The target is beta-phosphoglucomutase from Metamycoplasmataceae.

Target sequence: MKIKGLIFDLDGIITDTAQLHFLAWKQSLLAENIDFSETENAQLKGLSRKETLRAILELKNLTWDEQKIDTVCFKKNEIYLKLLENLNKDHLLPGILDLLTSAKSKKLKIALASSSLNAPLILEKLGIIAFFDYIADPKKIKKPKPAPDIFLLASEGLSLNPENCIGFEDSLSGFLSIKSAKMRSVVVSLDQFSEFNQADFWFSSTDQLKIDHILTVLNS

Starting minibinder: MRRFPAFSESMQRELREYASSPEIRKKYGPDAEEFVDRMADNVDYQEFLDWEVEEIVEFFGKSL

A model of the two together, with the target as the first chain:
Amino acid sequence: MKIKGLIFDLDGIITDTAQLHFLAWKQSLLAENIDFSETENAQLKGLSRKETLRAILELKNLTWDEQKIDTVCFKKNEIYLKLLENLNKDHLLPGILDLLTSAKSKKLKIALASSSLNAPLILEKLGIIAFFDYIADPKKIKKPKPAPDIFLLASEGLSLNPENCIGFEDSLSGFLSIKSAKMRSVVVSLDQFSEFNQADFWFSSTDQLKIDHILTVLNS
Amino acid sequence: MRRFPAFSESMQRELREYASSPEIRKKYGPDAEEFVDRMADNVDYQEFLDWEVEEIVEFFGKSL
Repeated sequence: MKIKGLIFDLDGIITDTAQLHFLAWKQSLLAENIDFSETENAQLKGLSRKETLRAILELKNLTWDEQKIDTVCFKKNEIYLKLLENLNKDHLLPGILDLLTSAKSKKLKIALASSSLNAPLILEKLGIIAFFDYIADPKKIKKPKPAPDIFLLASEGLSLNPENCIGFEDSLSGFLSIKSAKMRSVVVSLDQFSEFNQADFWFSSTDQLKIDHILTVLNS
Repeated sequence: MRRFPAFSESMQRELREYASSPEIRKKYGPDAEEFVDRMADNVDYQEFLDWEVEEIVEFFGKSL
């Protein structure tokens, strides 16, 4: 019944790598004298890297041969990896460093439940890897979110029962994963999914995450 | 009804094409293609933003 572990998603909770994907496109396209905006980026979902570029070219009334498309996609990915290498504490979402610091002072165990294949590198560059007692490897699970697998792997890695853990997520699929794992749930999202009413907490921003308040409510 | 952002039709085509390759069919059998088709409606594509097509197909294949 007492909370002993915190299990975090990466994107939308710890940091925002979706913004880095956008910046990588913006920078790689600027090198080709193409302006690419956040508004244009928001229109592009569910596409491979190559299909994303084709959609951008269509928006710009441009046509490139396949060799140039391949070259620019490769350049975009190189820029993205470079942006990951340049992450630092300033790229933490608001309030997250304070949250992790407070959790450690209370001797809570901390794990990551992320599908990112770059999670250890990202935590290292953000300067926070030492806070994490366990980083669940997304390649070791059988089913992705919304299945509970990654959160259950994380709680196992902490040697904790799921009911003694809190999962932190920003997405519907992630929230459903926490619920299926039978964990307490904190959602941080502006999206208006009715399912989020079932979360133990639903916040609009990470700077609202106060561990003392959360523990007072959940441990009572 | 679709609850999560899906893979696009073009991305689903890329996944199926790789899943049907001789290498993958030898390793996981023909079920990899069927599994990719089934999973296209049941996963949040945003969970795979860091993943290459080959990695996604290998991930689903090992779940068979």

All structures and outcomes here are computed predictions, and real binding may differ.

Q: What happens with arginine in place of Tyr45, aspartate in place of Glu47 and leucine in place of Asp50, all in a binder loop?

A: The mutant is a far worse predicted binder, with no reliable placement. Originally, Tyr45 rests against target Lys45 and Gly46, Glu47 forms a salt bridge with target Lys145, and Asp50 hydrogen-bonds to target Ser116 and Asn118. Disrupting any of these could be responsible.

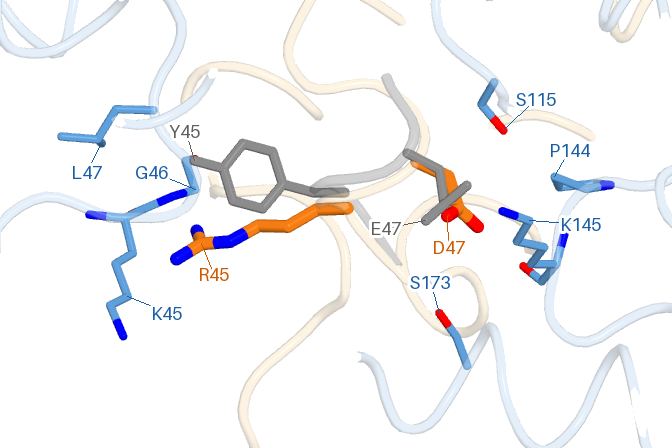
Arg45 and Asp47 overlaid on the starting pose near target Gly46 and Lys145, with old side chains gray, new ones orange and target residues blue. These views use one predicted model apiece and draw its polar contacts as dashes; only those that persist from model to model count as bonds in the text.

Q: What about aspartate in place of Phe4, asparagine in place of Asp50 and leucine in place of Phe59?

A: This is a much worse predicted binder, and its position is uncertain. Loop residue Phe4 normally nestles against target Pro146, Leu172 and Leu176, a greasy patch unlikely to welcome a charge. Shrinking Phe59, which covers target Ile141 and Pro144 from helix 4, or neutralizing Asp50 may also hurt.

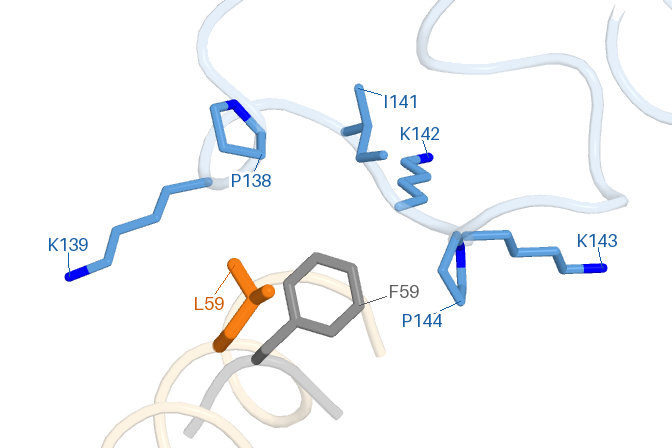
Leucine in place of Phe59, overlaid on the starting pose beside target Ile141 and Pro144.

Q: How does the binder fare with lysine in place of Glu14, alanine in place of Val43 and arginine in place of Lys62?

A: Predicted binding is about the same, so the starting design remains the current lead. Lys14, in helix 1, meets target Glu51 but approaches the target's like-charged Arg54. Ala43 loses contact with target Pro144, while Arg62 adds a hydrogen bond to the backbone of target Ile141. Gains and losses may cancel.

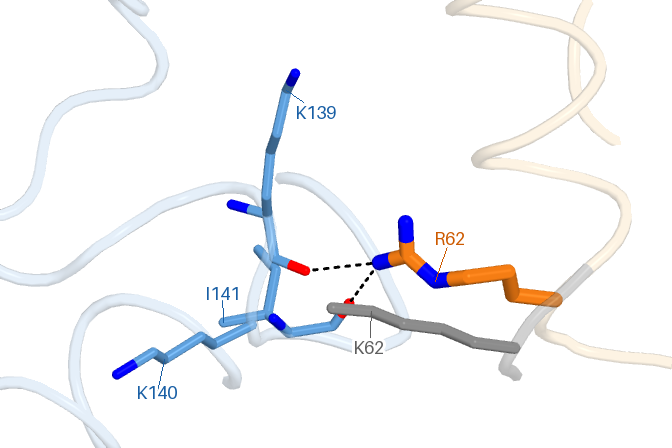
Arginine in place of Lys62, near target Lys139 and Ile141.

Q: What comes of tryptophan in place of Asp50 and glutamate in place of Lys62?

A: A far worse predicted binder results, with no dependable pose. Tryptophan probably fits poorly where the small aspartate bonds to target Ser116 and Asn118. Glutamate's side chain, meanwhile, cannot donate a hydrogen bond to the backbone of target Lys139, Lys62's partner.

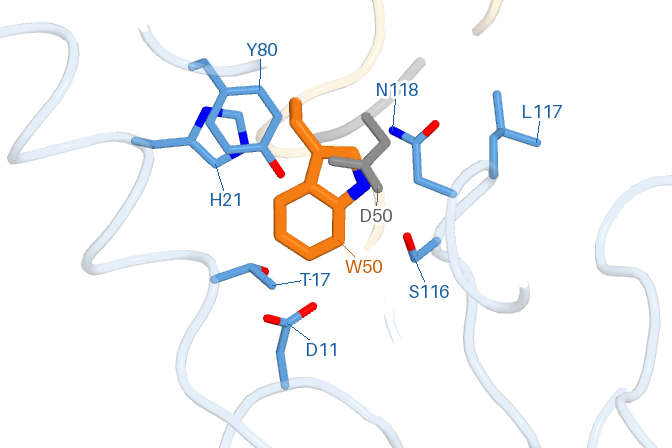
Tryptophan in place of Asp50, among target His21, Tyr80, Ser116 and Asn118.

Q: And glutamine in place of Ala6 with methionine in place of Trp51, both in loops?

A: This too is a much worse predicted binder that cannot be placed reliably. Ala6 only grazes the target, whereas Trp51 lies against target Leu117 and Pro138 and hydrogen-bonds to the backbone of target Ser115. Methionine lacks both the ring and its donor, making it the likelier cause.

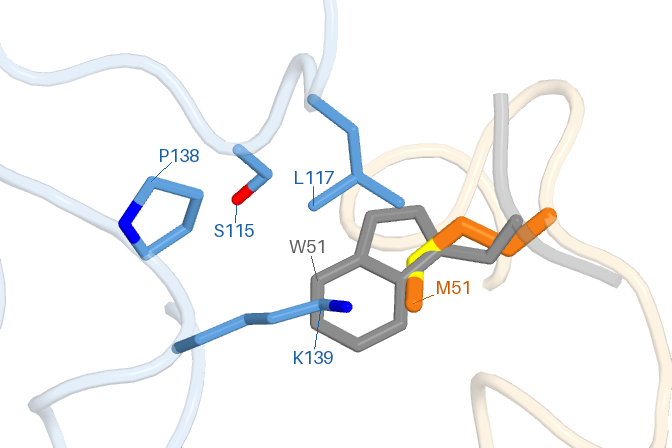
Methionine in place of Trp51, overlaid on the starting pose near target Leu117 and Pro138.

Q: What follows from lysine in place of Met39, glutamine in place of Phe59 and leucine in place of Gly61, in helices 3 and 4?

A: The mutant is a comparable predicted binder and is not kept. Gln59 trades nonpolar packing for hydrogen bonds to the target backbone at Pro138 and Ile141, possibly an even exchange. Lys39 only brushes the target, and Leu61 makes no lasting contact.

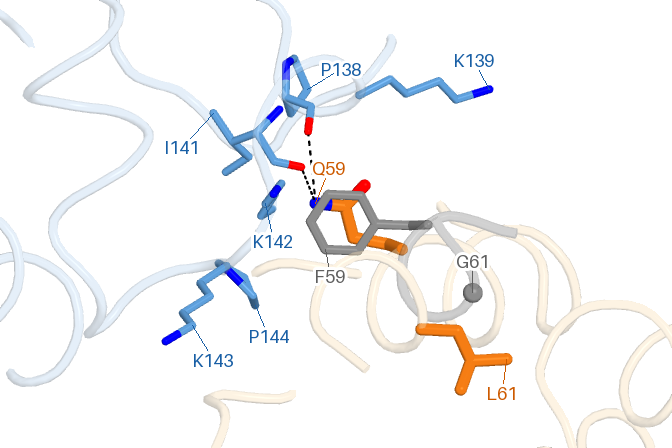
The Gln59 and Leu61 substitutions, with target Pro138, Ile141 and Pro144.

Q: What about threonine in place of Met11, in helix 1, and aspartate in place of loop residue Glu52?

A: This is a far better predicted binder and becomes the current lead. Methionine simply leans on target Ser48, while threonine also hydrogen-bonds to its backbone and touches target Leu47. Asp52 keeps the salt bridge to target Arg49, and binder Ser10 gains a hydrogen bond to target Glu51. Threonine's small, hydroxyl-bearing side chain plausibly suits this exposed backbone, though either substitution could contribute.

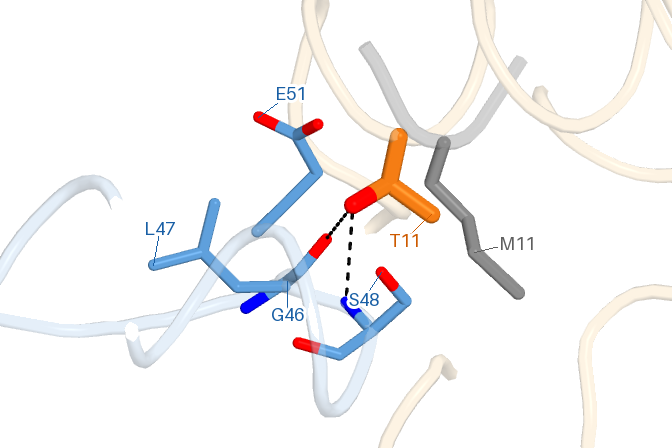
Threonine in place of Met11, beside target Leu47 and Ser48.

Q: How do phenylalanine in place of Leu49 and serine in place of Asp50 fare?

A: They give a far worse predicted binder with no settled pose. Leu49 touches target His21, where a ring might crowd the loop. Serine, shorter and uncharged, may not sustain Asp50's hydrogen bonds to target Ser116, Leu117 and Asn118.

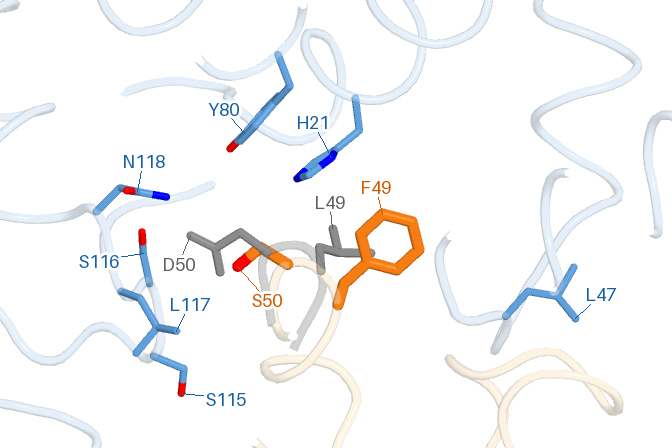
The Phe49 and Ser50 substitutions, overlaid on the lead's pose near target His21 and Ser116.

Q: What happens with serine in place of Ala6, tyrosine in place of Phe35 and aspartate in place of Glu47?

A: The mutant is a better predicted binder, and all three carry forward. Asp47 gives up the salt bridge to target Lys145 and the hydrogen bond to target Ser115, taking over from binder Asp44 in bonding to target Ser173. Ser6 and Tyr35 hardly reach the target, so the contacts leave the gain unexplained.

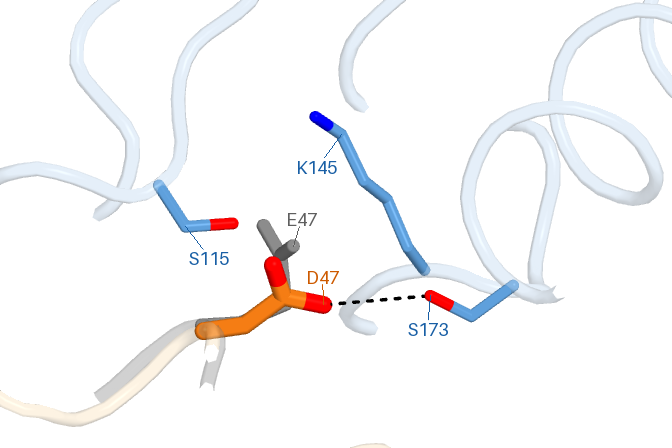
Aspartate in place of Glu47, with target Ser115, Lys145 and Ser173.

Q: And tryptophan in place of both Ser10 and Tyr45, with alanine in place of Asp50?

A: The result is a much worse predicted binder, without a trustworthy pose. In the current lead, Asp50 hydrogen-bonds to target His21, Tyr80, Ser116 and Asn118, which alanine's methyl group cannot do. The tryptophans may also disturb contacts with target Glu51, Lys45 and Gly46.

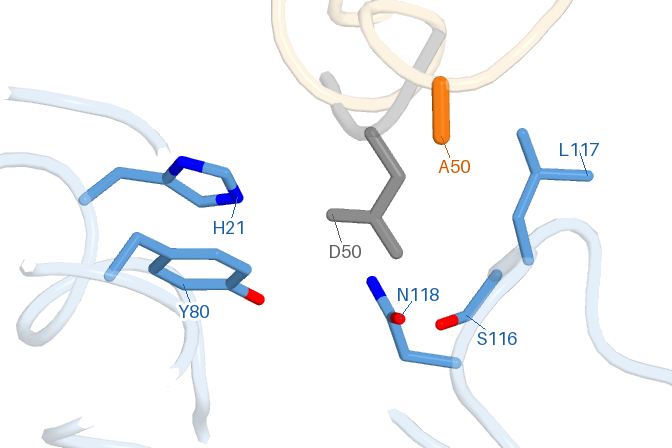
Alanine in place of Asp50, overlaid on the lead's pose among target His21, Tyr80 and Asn118.

Q: What do glutamate in place of Ser10 and methionine in place of Thr11 do?

A: They make a far worse predicted binder. Both still touch the target, but their hydrogen bonds to its Glu51 and Ser48 vanish, and Glu10 puts one acid beside another. Farther away, binder Asp52 loses its salt bridge and Asp50 its bonds to target His21 and Tyr80.

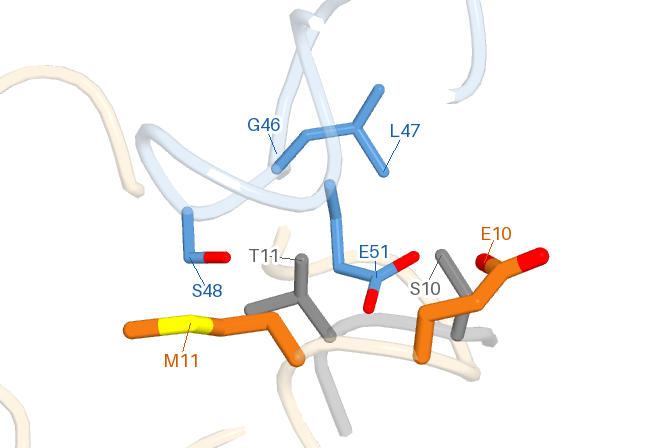
The Glu10 and Met11 substitutions, near target Ser48 and Glu51.

Q: What comes of alanine in place of Glu34, arginine in place of Gln46 and leucine in place of Gly61?

A: A better predicted binder emerges and becomes the current lead. Loop residue Arg46 just reaches target Ser171, while helical Ala34 and Leu61 have no stable target contacts. Binder Lys62 gains a hydrogen bond to target Ile141 and Ser63 meets target Lys143, though Asp47 loses its bond to target Ser173. The benefit may be indirect.

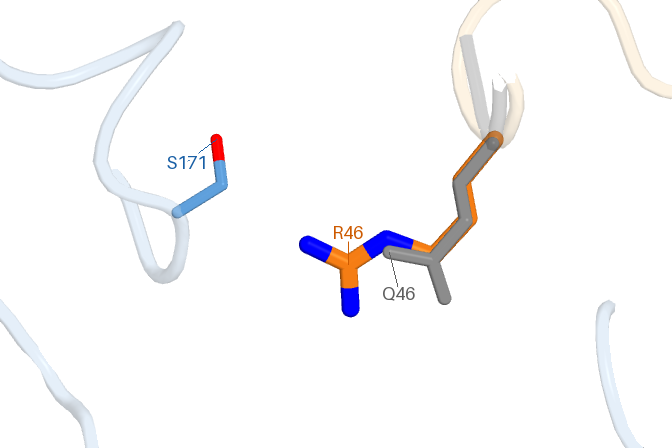
Arginine in place of Gln46, beside target Ser171.

Q: How about serine in place of Thr11, asparagine in place of Asp47 and leucine in place of Asp50?

A: This mutant is a far worse predicted binder and has no clear placement. The first two substitutions are chemically modest changes beside target Ser48 and Ser115. Leucine is the stronger suspect, since its side chain cannot hydrogen-bond to target Ser116 or Asn118.

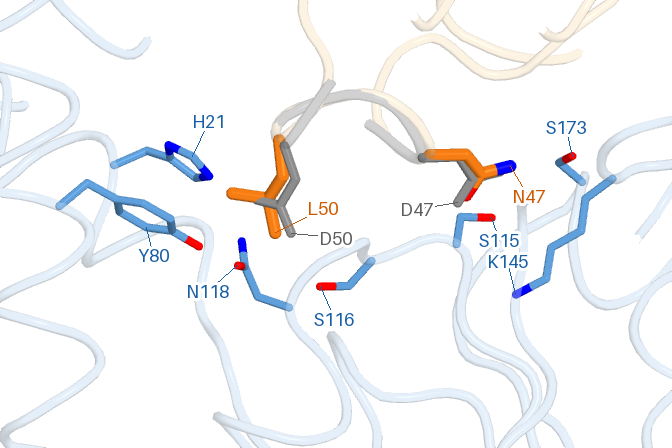
The Asn47 and Leu50 substitutions, overlaid on the lead's pose near target Ser115, Ser116 and Asn118.

Q: What follows from methionine in place of Thr11 and proline in place of Val53?

A: The pair yields a worse predicted binder. Met11 spreads across target Gly46, Leu47 and Ser48, and Pro53, in helix 4, also meets that serine. Yet threonine's hydrogen bond is gone, as is Ser10's to target Glu51, suggesting that extra packing does not replace these polar links.

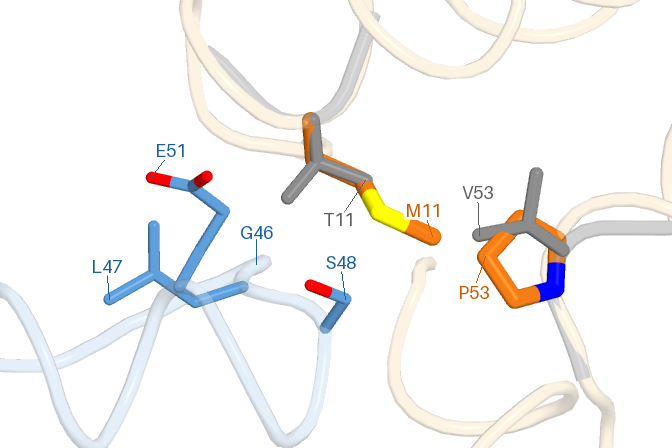
The Met11 and Pro53 substitutions, with target Gly46, Leu47 and Ser48.

Q: What does leucine in place of both Val43 and Lys62 do?

A: It makes a much worse predicted binder. Leu43 still touches target Pro144, but binder Met39 no longer does. Leu62 loses lysine's hydrogen bonds to the target backbone at Lys139 and Ile141, and binder Ser63 leaves target Lys143, so the end of helix 4 probably loosens.

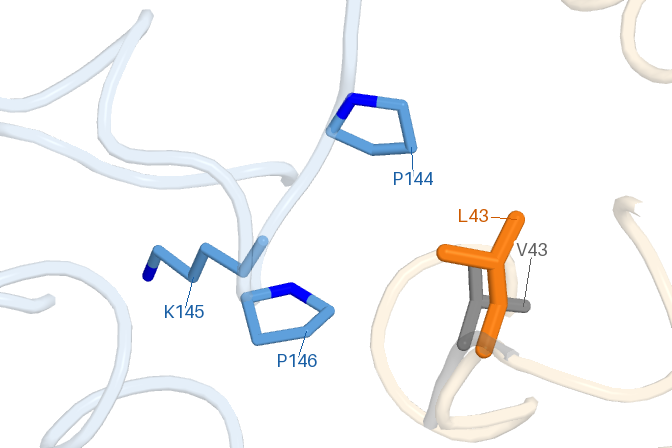
Leucine in place of Val43, beside target Pro144.

Q: And methionine in place of Phe7 with aspartate in place of Glu14?

A: This is a worse predicted binder. Binder position 7 only skims target Gly46 either way. Asp14 gains a salt bridge to target Arg54 but loses the hydrogen bond to target Ser48 and stays near the target's acidic Glu51. These mixed changes offer no clear explanation.

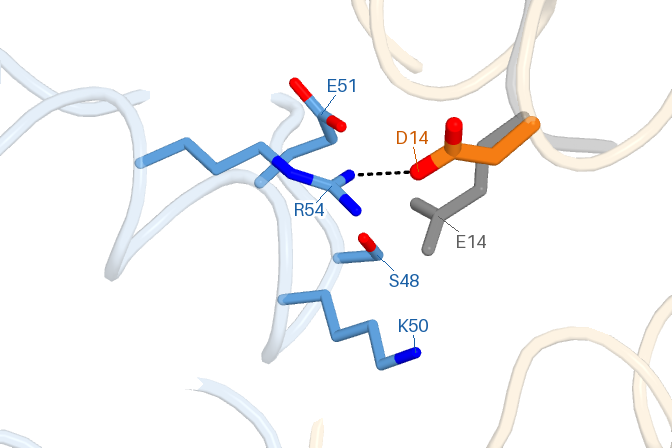
Aspartate in place of Glu14, among target Ser48, Glu51 and Arg54.

Q: What happens with asparagine in place of Phe7, tryptophan in place of Asp44 and isoleucine in place of Trp51?

A: These loop substitutions produce a far worse predicted binder whose pose is unresolved. Phe7 and Asp44 have only glancing target contacts. Isoleucine cannot match Trp51's broad face against target Leu117, Pro138 and Lys139, or its bond to target Ser115, which may explain the drop.

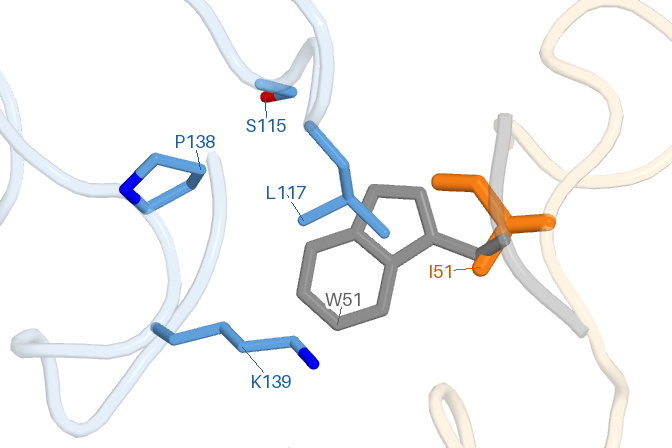
Isoleucine in place of Trp51, overlaid on the lead's pose near target Ser115 and Pro138.

Q: How do asparagine in place of Phe7, tyrosine in place of Asp50 and isoleucine in place of Phe59 fare?

A: The mutant is a much worse predicted binder, again lacking a reliable pose. Tyrosine is probably too bulky to reproduce Asp50's bonds to target Ser116 and Asn118, and isoleucine may cover target Ile141 and Pro144 less well. Asn7 could also contribute.

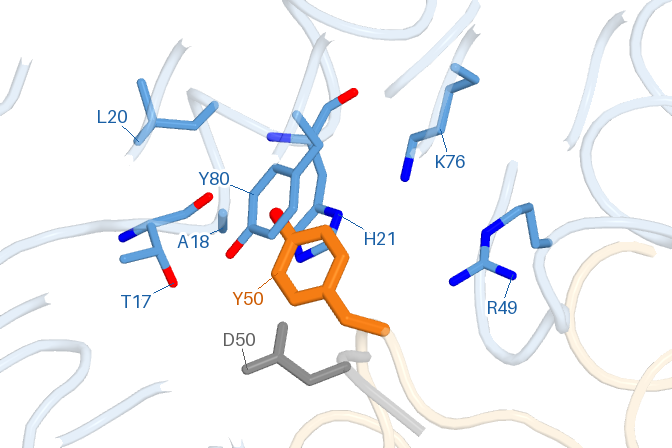
Tyrosine in place of Asp50, overlaid on the lead's pose near target His21, Arg49 and Tyr80.

The best design overall carries Ser6, Thr11, Ala34, Tyr35, Arg46, Asp47, Asp52 and Leu61, and is a far better predicted binder than the start, with a confidently modelled interface.

Final sequence: MRRFPSFSESTQRELREYASSPEIRKKYGPDAEAYVDRMADNVDYRDFLDWDVEEIVEFFLKSL

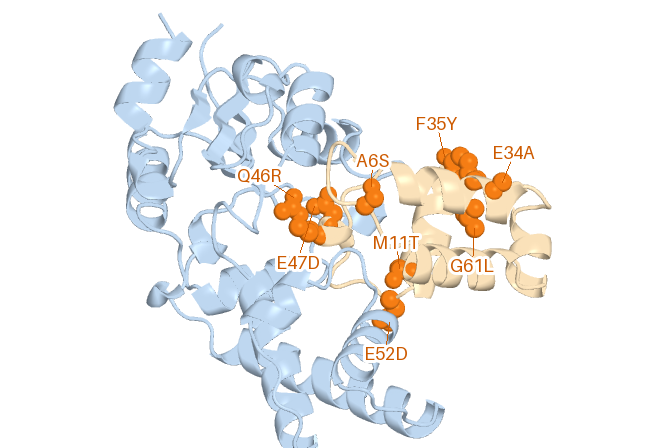
The final complex, with the target pale blue, the binder pale orange and substituted side chains as orange spheres.

For this target, the predictions favor a binder loop with a small acid at position 50, bonding to target Ser116 and Asn118, and tryptophan at 51, lying against target Leu117 and Pro138. Every mutant that replaces either loses its reliable pose, although each carries other substitutions too. Next door, aspartate at 52 pairs with target Arg49.

In helix 1, the predictions favor small hydroxyl side chains: Ser10 for target Glu51 and Thr11 for the backbone of target Ser48. In helix 4, they favor a long, positive hydrogen-bond donor at 62, lysine or arginine. The best design also keeps aromatic rings at 4, against target Pro146 and Leu172, and at 45, against target Lys45 and Gly46, while position 59 appears to accept phenylalanine or glutamine.

The substitutions to avoid, on these predictions, are any that remove Asp50 or Trp51, methionine at 11, and greasy or acidic side chains at 62.